User: The target is a DUF402 domain-containing protein from Microbacterium.

Target sequence: MMLRPVPGTPVTFRWRKWNGGTHWVHACTYLGSDEHGDWFGQRPGDRSNRPGRDFVATHPCVMLLPPVGEWVLTMNAPPHPTRVYIDIAWDARWDEGGEPTAIDMDLDVVDSATRGIWIDDRDEWEEHRVAYGYPREIVAELEALAVDLETAVTAHRPPFDAPTAAHWLGILASLPAPTAP

Starting minibinder: QPLSPEERAALRRWLQASGNPEAWDRAKREYRSLVRASGSPEAEAIFYEVDHRAYEAGFDRLSGEAIEYVQRLLQ

Here is the predicted structure of the unmutated complex.
């Protein structure tokens, strides 16, 4: 059992592939916790990278690591058109070194202001479940979870609702500017 | 190094599908499939660039700036 950092602490959120390969790494700030889990944020200027890709956040967002390690939520600050982005995951947790980590399981639940709500990347999911050999029980569990999450997002159930996003985005905005020289 | 003619044509169709979710998904799958078959690192980098710019614009479209950027890569 690991102690949580003090809110405001820089934290690296590290994604992995099922085979252990490297994936996205996000420079984040820990915001605290609630009944939904642990919350992190990125502010304009924060880096996200993977092999061959680097970019810098242009909008604030908040991320949730739930106590059940099968999904990770991102909610972008208005007016960003991608309102909700849920990565279906495996073994999402704090590692022994105090770094949040998760395995990307391909499927995503998306709420876009211009397109609506759907489950994305089913083609990548089908390819990787064969190529990486996802256990059949995990596949069935995560497919059902994606549908349940799509339903919850559609119903605006917390934590996918605007008040929850506004609360944590407000906490992020209240943090001091990152490091003065 | 350079995109194949098939990859270029698929990328153009993907850009042309901006704002149309069904055409967007179909064109995205087509381009991704060609990238996986060729294993081209350049084609893959473009896939992720377009995908990221779509995320920033709402997932089934690109901003005018993003379209111009990708068109420049096509020549």
């Amino acid at each position: 059992m690991m102690l949580r950092p003090v809110p405001g602490t820089p934290v690296t959120f590290r994604w992995r592939k099922w085979n252990g390969g490297t994936h996205w790494v996000h420079a984040c700030t820990y915001l605290g916790s609630d009944e939904h889990g642990d919350w992190f944020g990125q502010r304009p200027g924060d880096r996200s990278n993977r092999p061959g890709r680097d970019f810098v956040a242009t909008h604030p967002c908040v991320m949730l690591l739930p106590p059940v390690g099968e999904w990770v939520l991102t909610m972008n600050a208005p007016p960003h058109p991608t309102r909700v982005y849920i990565d279906i995951a495996w073994d999402a947790r704090w590692d022994e070194g105090g770094e949040p980590t998760a395995i990307d399981m391909d499927l995503d639940v998306v709420d876009s202001a211009t397109r609506g709500i759907w489950i994305d990347d089913r083609d990548e999911w089908e390819e990787h479940r064969v190529a990486y050999g996802y256990p059949r029980e995990i596949v069935a569990e995560l497919e059902a979870l994606a549908v349940d999450l799509e339903t919850a997002v559609t119903a605006h159930r917390p934590p996918f609702d605007a008040p929850t996003a506004a609360h944590w985005l407000g906490i992020l905005a209240s943090l001091p500017a990152p490091t003065a020289p | 190094q350079p995109l194949s003619p098939e990859e270029r044509a698929a990328l153009r169709r993907w850009l042309q599908a901006s704002g149309n979710p069904e055409a967007w998904d179909r064109a995205k799958r087509e381009y991704r499939s060609l990238v996986r078959a060729s294993g081209s690192p350049e084609a893959e980098a473009i896939f992720y660039e377009v995908d990221h710019r779509a995320y920033e614009a709402g997932f089934d479209r690109l901003s005018g700036e993003a379209i111009e950027y990708v068109q420049r890569l096509l020549q």

Model: Nothing here is measured: the structures and all effects on binding are a model's predictions.

User: What does H52Y/E56M do in the first trial?

Model: The predicted effect is negative. In the binder's third helix, Tyr52 rests on target Phe55 just as histidine does. Met56 still lies against target His80 but loses glutamate's hydrogen bond to it, a plausible cost, though neither mutation is isolated. The starting design remains the baseline.

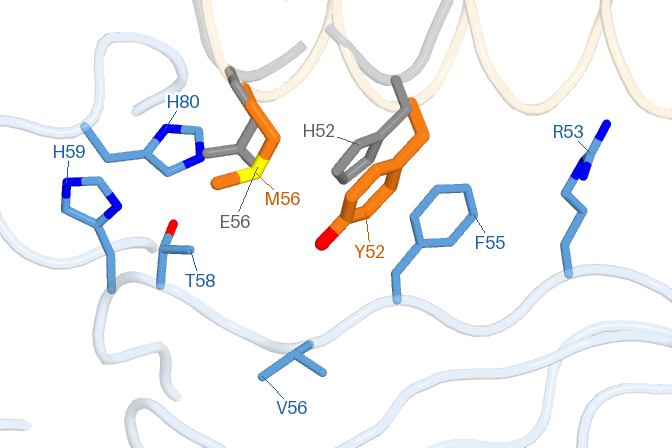
H52Y/E56M near target Phe55 and His80, with old side chains gray, new ones orange and target residues blue. In every panel, a dashed line is a polar contact in that particular model; the text counts only contacts that most of the models share.

User: What about A45I, in the same helix?

Model: Predicted binding is essentially unchanged. Alanine grazes target Arg53 and isoleucine grazes target Gly52, so the extra bulk finds little to grip. Ala45 stays.

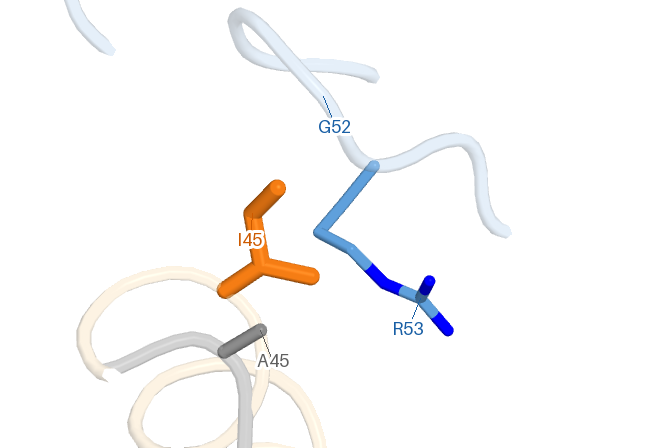
A45I beside target Gly52 and Arg53.

User: And R36F, in the second helix?

Model: The predicted effect is neutral. Arg36's salt bridge and packing with target Glu127 disappear, and phenylalanine finds no lasting partner. Binder Arg32 trades its bridge to target Asp121 for one to Glu127, perhaps compensating. The baseline stands.

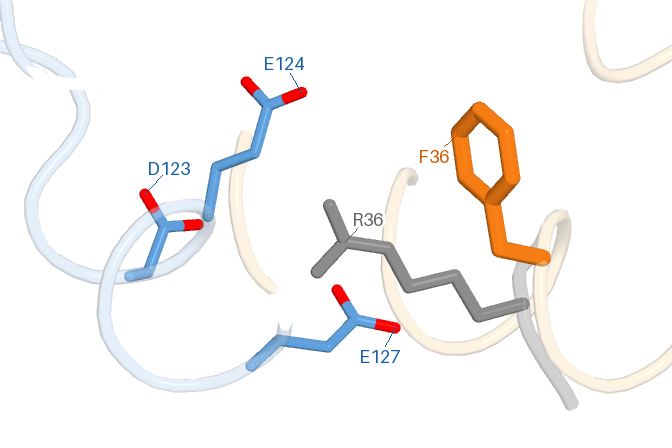
R36F near target Asp123, Glu124 and Glu127.

User: How does H52W fare?

Model: It is predicted to bind more tightly. Histidine reaches only target Phe55, while tryptophan's larger ring also covers Trp24 and Ser48, probably burying more of these strands. Binder Ala45 now sits against target Arg53, and binder Glu56 gains a hydrogen bond to target Thr58. This becomes the baseline.

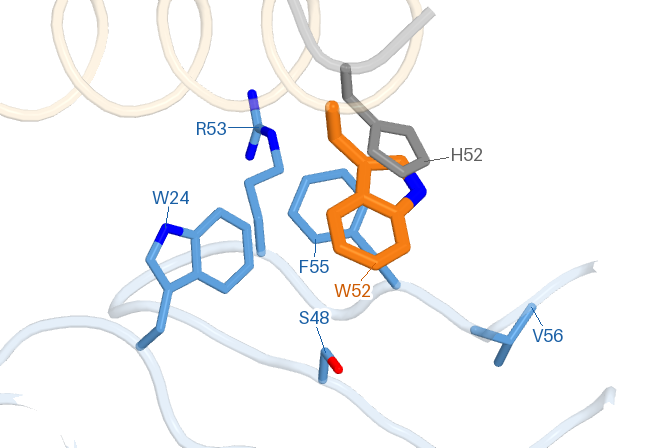
H52W among target Trp24, Ser48 and Phe55.

User: What happens with I46K?

Model: This variant is predicted to bind worse. Ile46, in the third helix, only brushes target Arg53, and lysine has no stable target contact. A positive charge near that arginine may be unwelcome, but the contacts give no clear explanation. Ile46 stays.

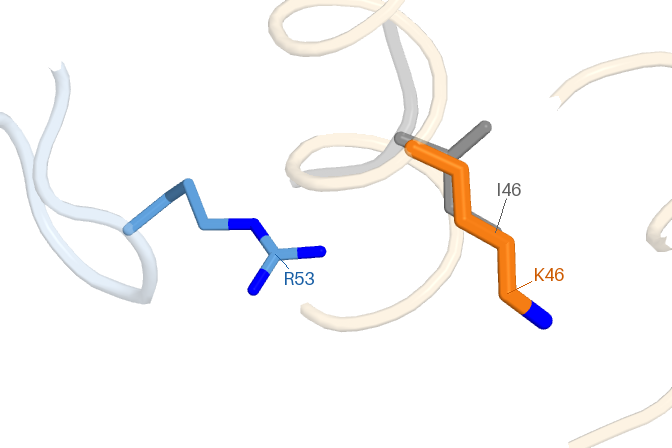
I46K near target Arg53.

User: And W52L?

Model: The predicted effect is strongly negative. Leucine keeps target Phe55 but loses Trp24 and Ser48, and binder Ala45 leaves target Arg53. Being hydrophobic seems insufficient without tryptophan's breadth, so Trp52 is kept.

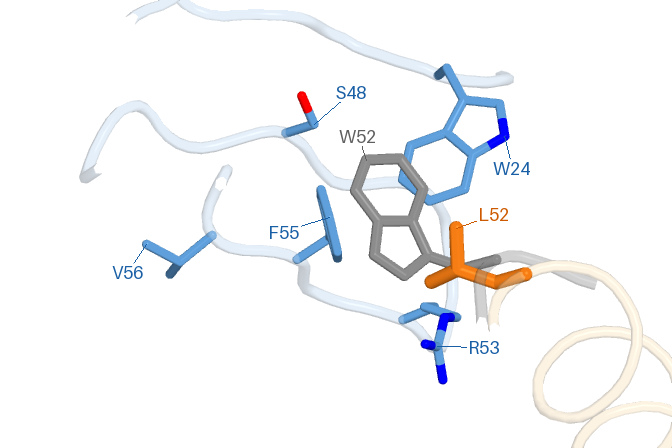
W52L among target Trp24, Ser48 and Phe55.

User: What does F59I do, in the loop after the third helix?

Model: It is predicted to bind better and becomes the baseline. Both side chains nestle against target Thr82, Tyr85, Val110 and Trp118. Branched isoleucine may fit this largely hydrophobic pocket more comfortably, though the unchanged partners do not explain the gain.

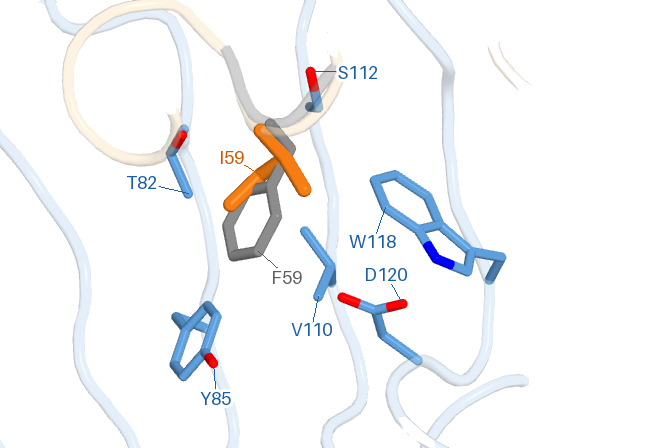
F59I among target Thr82, Tyr85, Val110 and Trp118.

User: What about D25M/R61N?

Model: The pair is predicted to bind much more weakly, in a different pose. In the second helix, Asp25 forms a salt bridge with target Arg115, whereas Met25 ends up on target Thr154. In the loop, Arg61 leans on target Thr114, while Asn61 has no lasting contact. Either loss could unseat the binder, and neither mutation is kept.

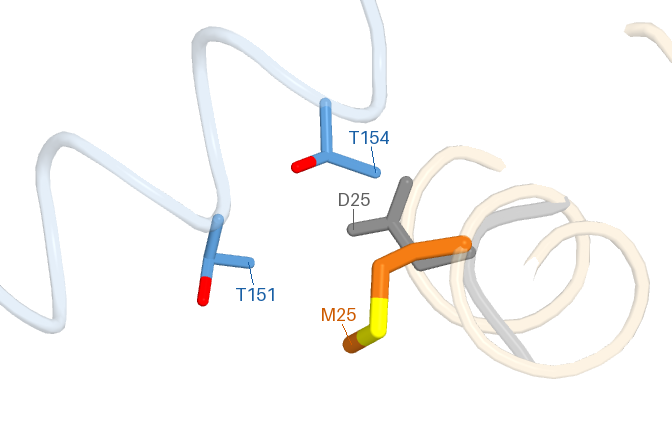
D25M near target Thr151 and Thr154, with the old binder laid onto the new pose.

User: How does W52M compare with the baseline?

Model: The predicted effect is negative. Methionine holds target Phe55 but not Trp24 or Ser48, and binder Ala45 and Glu56 lose their links to target Arg53 and Thr58. A flexible chain apparently cannot replace the broad ring, so Trp52 remains.

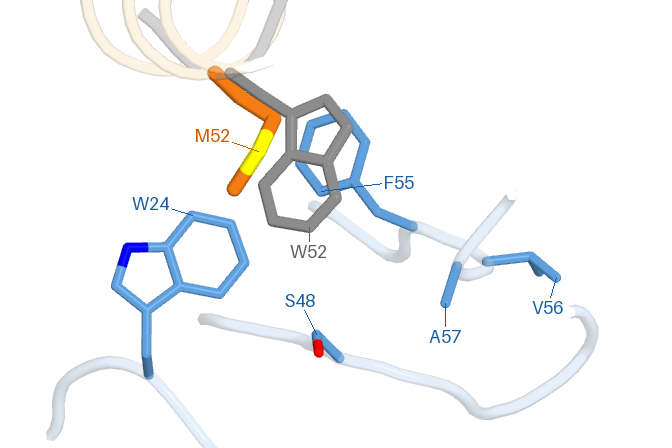
W52M near target Trp24, Ser48 and Phe55.

User: And R29A/R36Y, both in the second helix?

Model: Together they are predicted to bind more tightly, giving a new baseline. Ala29 touches target Asp123 and Tyr36 lies on target Glu127, as the arginines did. Neither arginine had a salt bridge in the preceding baseline, so their charge may be dispensable. The contacts reveal neither the reason for the gain nor which mutation supplies it.

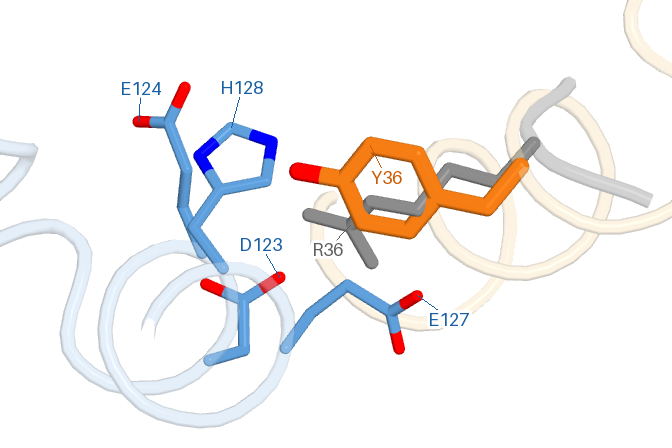
R36Y near target Glu124, Glu127 and His128.

User: What does R32Y do?

Model: The predicted effect is strongly negative. Arg32, in the second helix, forms salt bridges with target Asp121, Asp123 and Glu124. With neutral tyrosine, the binder cannot be placed reliably, suggesting that this charge anchors it. Arg32 stays.

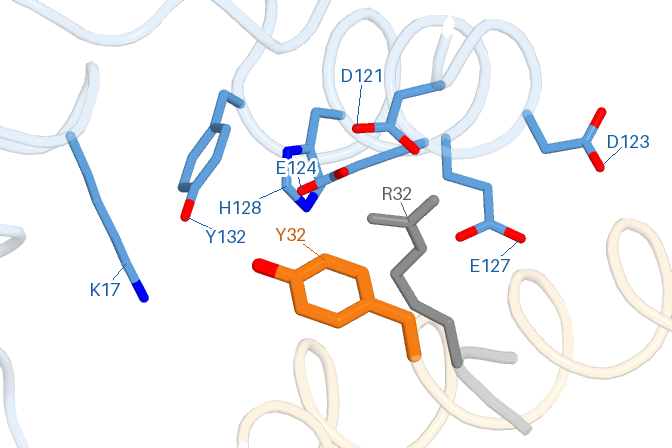
R32Y near target Asp121, Asp123 and Glu124.

User: And R32V?

Model: It is predicted to bind far worse, again with no dependable placement. Valine has neither the reach nor the charge for those salt bridges, which likely explains the loss. The baseline holds.

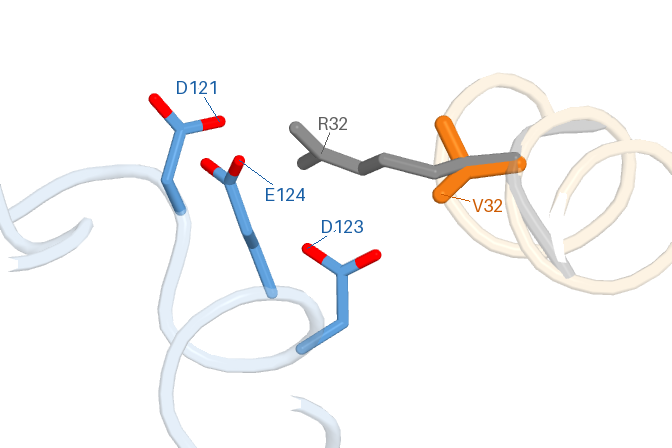
R32V near target Asp121, Asp123 and Glu124, with the variant laid onto the earlier pose.

User: What about D60L, in the loop?

Model: This variant is predicted to bind much more weakly. Leucine touches target Thr114 and Arg115 but gives up aspartate's hydrogen bond to Thr114, and binder Ile59 slips off target Thr82. A new hydrogen bond from binder Tyr36 to target Glu124 does not make up for it. Aspartate may help seat the loop, and it stays.

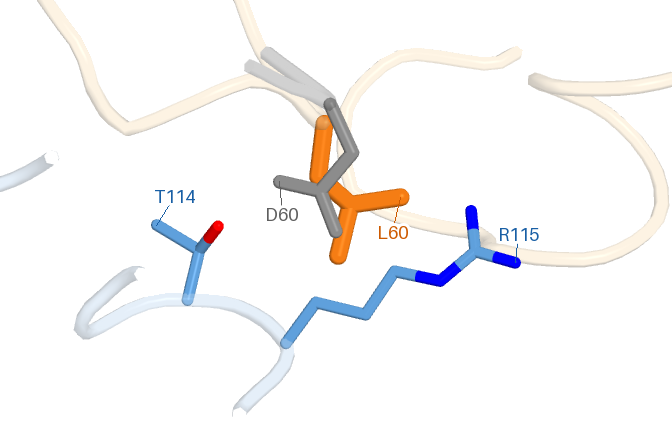
D60L beside target Thr114 and Arg115.

User: How does R32E/R61N fare?

Model: The predicted effect is strongly negative, and the pose changes. Glu32 loses arginine's salt bridges and merely grazes target Thr58, while Asn61 loses target Thr114. Repulsion from the acidic patch would fit the other trials at position 32, but Asn61 may contribute too. Both are dropped.

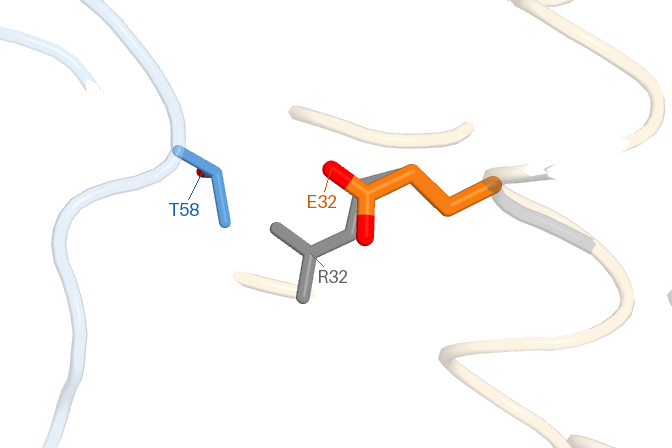
R32E near target Thr58, with the old binder laid onto the new pose.

User: And E49I, in the third helix?

Model: It is predicted to bind far worse. Glu49 pairs its charge with target Arg53 and lies against target Phe55. Isoleucine cannot make that salt bridge, which may be why the binder's position becomes uncertain. Glu49 is retained.

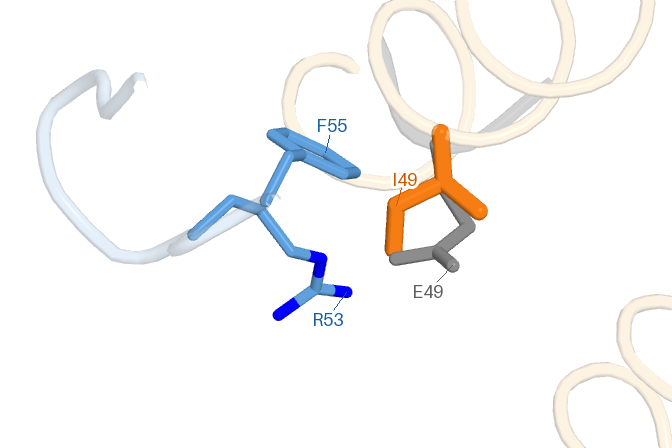
E49I near target Arg53 and Phe55, with the variant laid onto the earlier pose.

User: What does I59M do?

Model: Predicted binding stays about level. Methionine meets target Thr82, Tyr85, Val110 and Trp118 just as isoleucine does, so the pocket seems to tolerate either shape. Binder Ala45 gains a backbone hydrogen bond to target Arg53 without clear benefit. Ile59 stays.

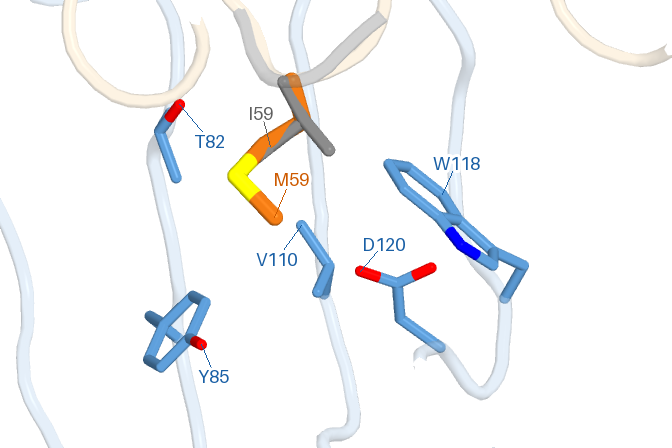
I59M among target Thr82, Tyr85, Val110 and Trp118.

User: Which design is best overall, and what does this target want?

Model: The best carries R29A/R36Y/H52W/F59I. It is predicted to bind far better than the start, with a confidently modelled interface.

Its sequence is: QPLSPEERAALRRWLQASGNPEAWDRAKAEYRSLVYASGSPEAEAIFYEVDWRAYEAGIDRLSGEAIEYVQRLLQ

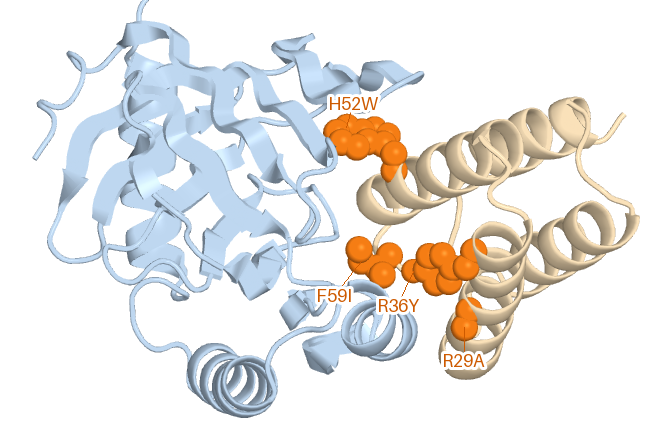
The final complex, with the target pale blue, the binder pale orange and side chains that differ from the start as orange spheres.

The predictions favor tryptophan at binder position 52, spanning target Trp24, Ser48 and Phe55, and isoleucine or methionine at 59, in the pocket by target Tyr85, Val110 and Trp118. They also favor specific polar partners: binder Arg32 for target Asp121, Asp123 and Glu124, binder Glu49 for target Arg53, and binder Asp60 for target Thr114.

Binder Ala29 and Tyr36 are favored as a pair, while the case for keeping Asp25, Glu56 and Arg61 rests only on combined mutations. Binder Tyr48 and Tyr55 also line the interface but are never varied. The predictions argue against removing the positive charge at 32, putting hydrophobic residues at 49 or 60, shrinking Trp52, or placing lysine at 46.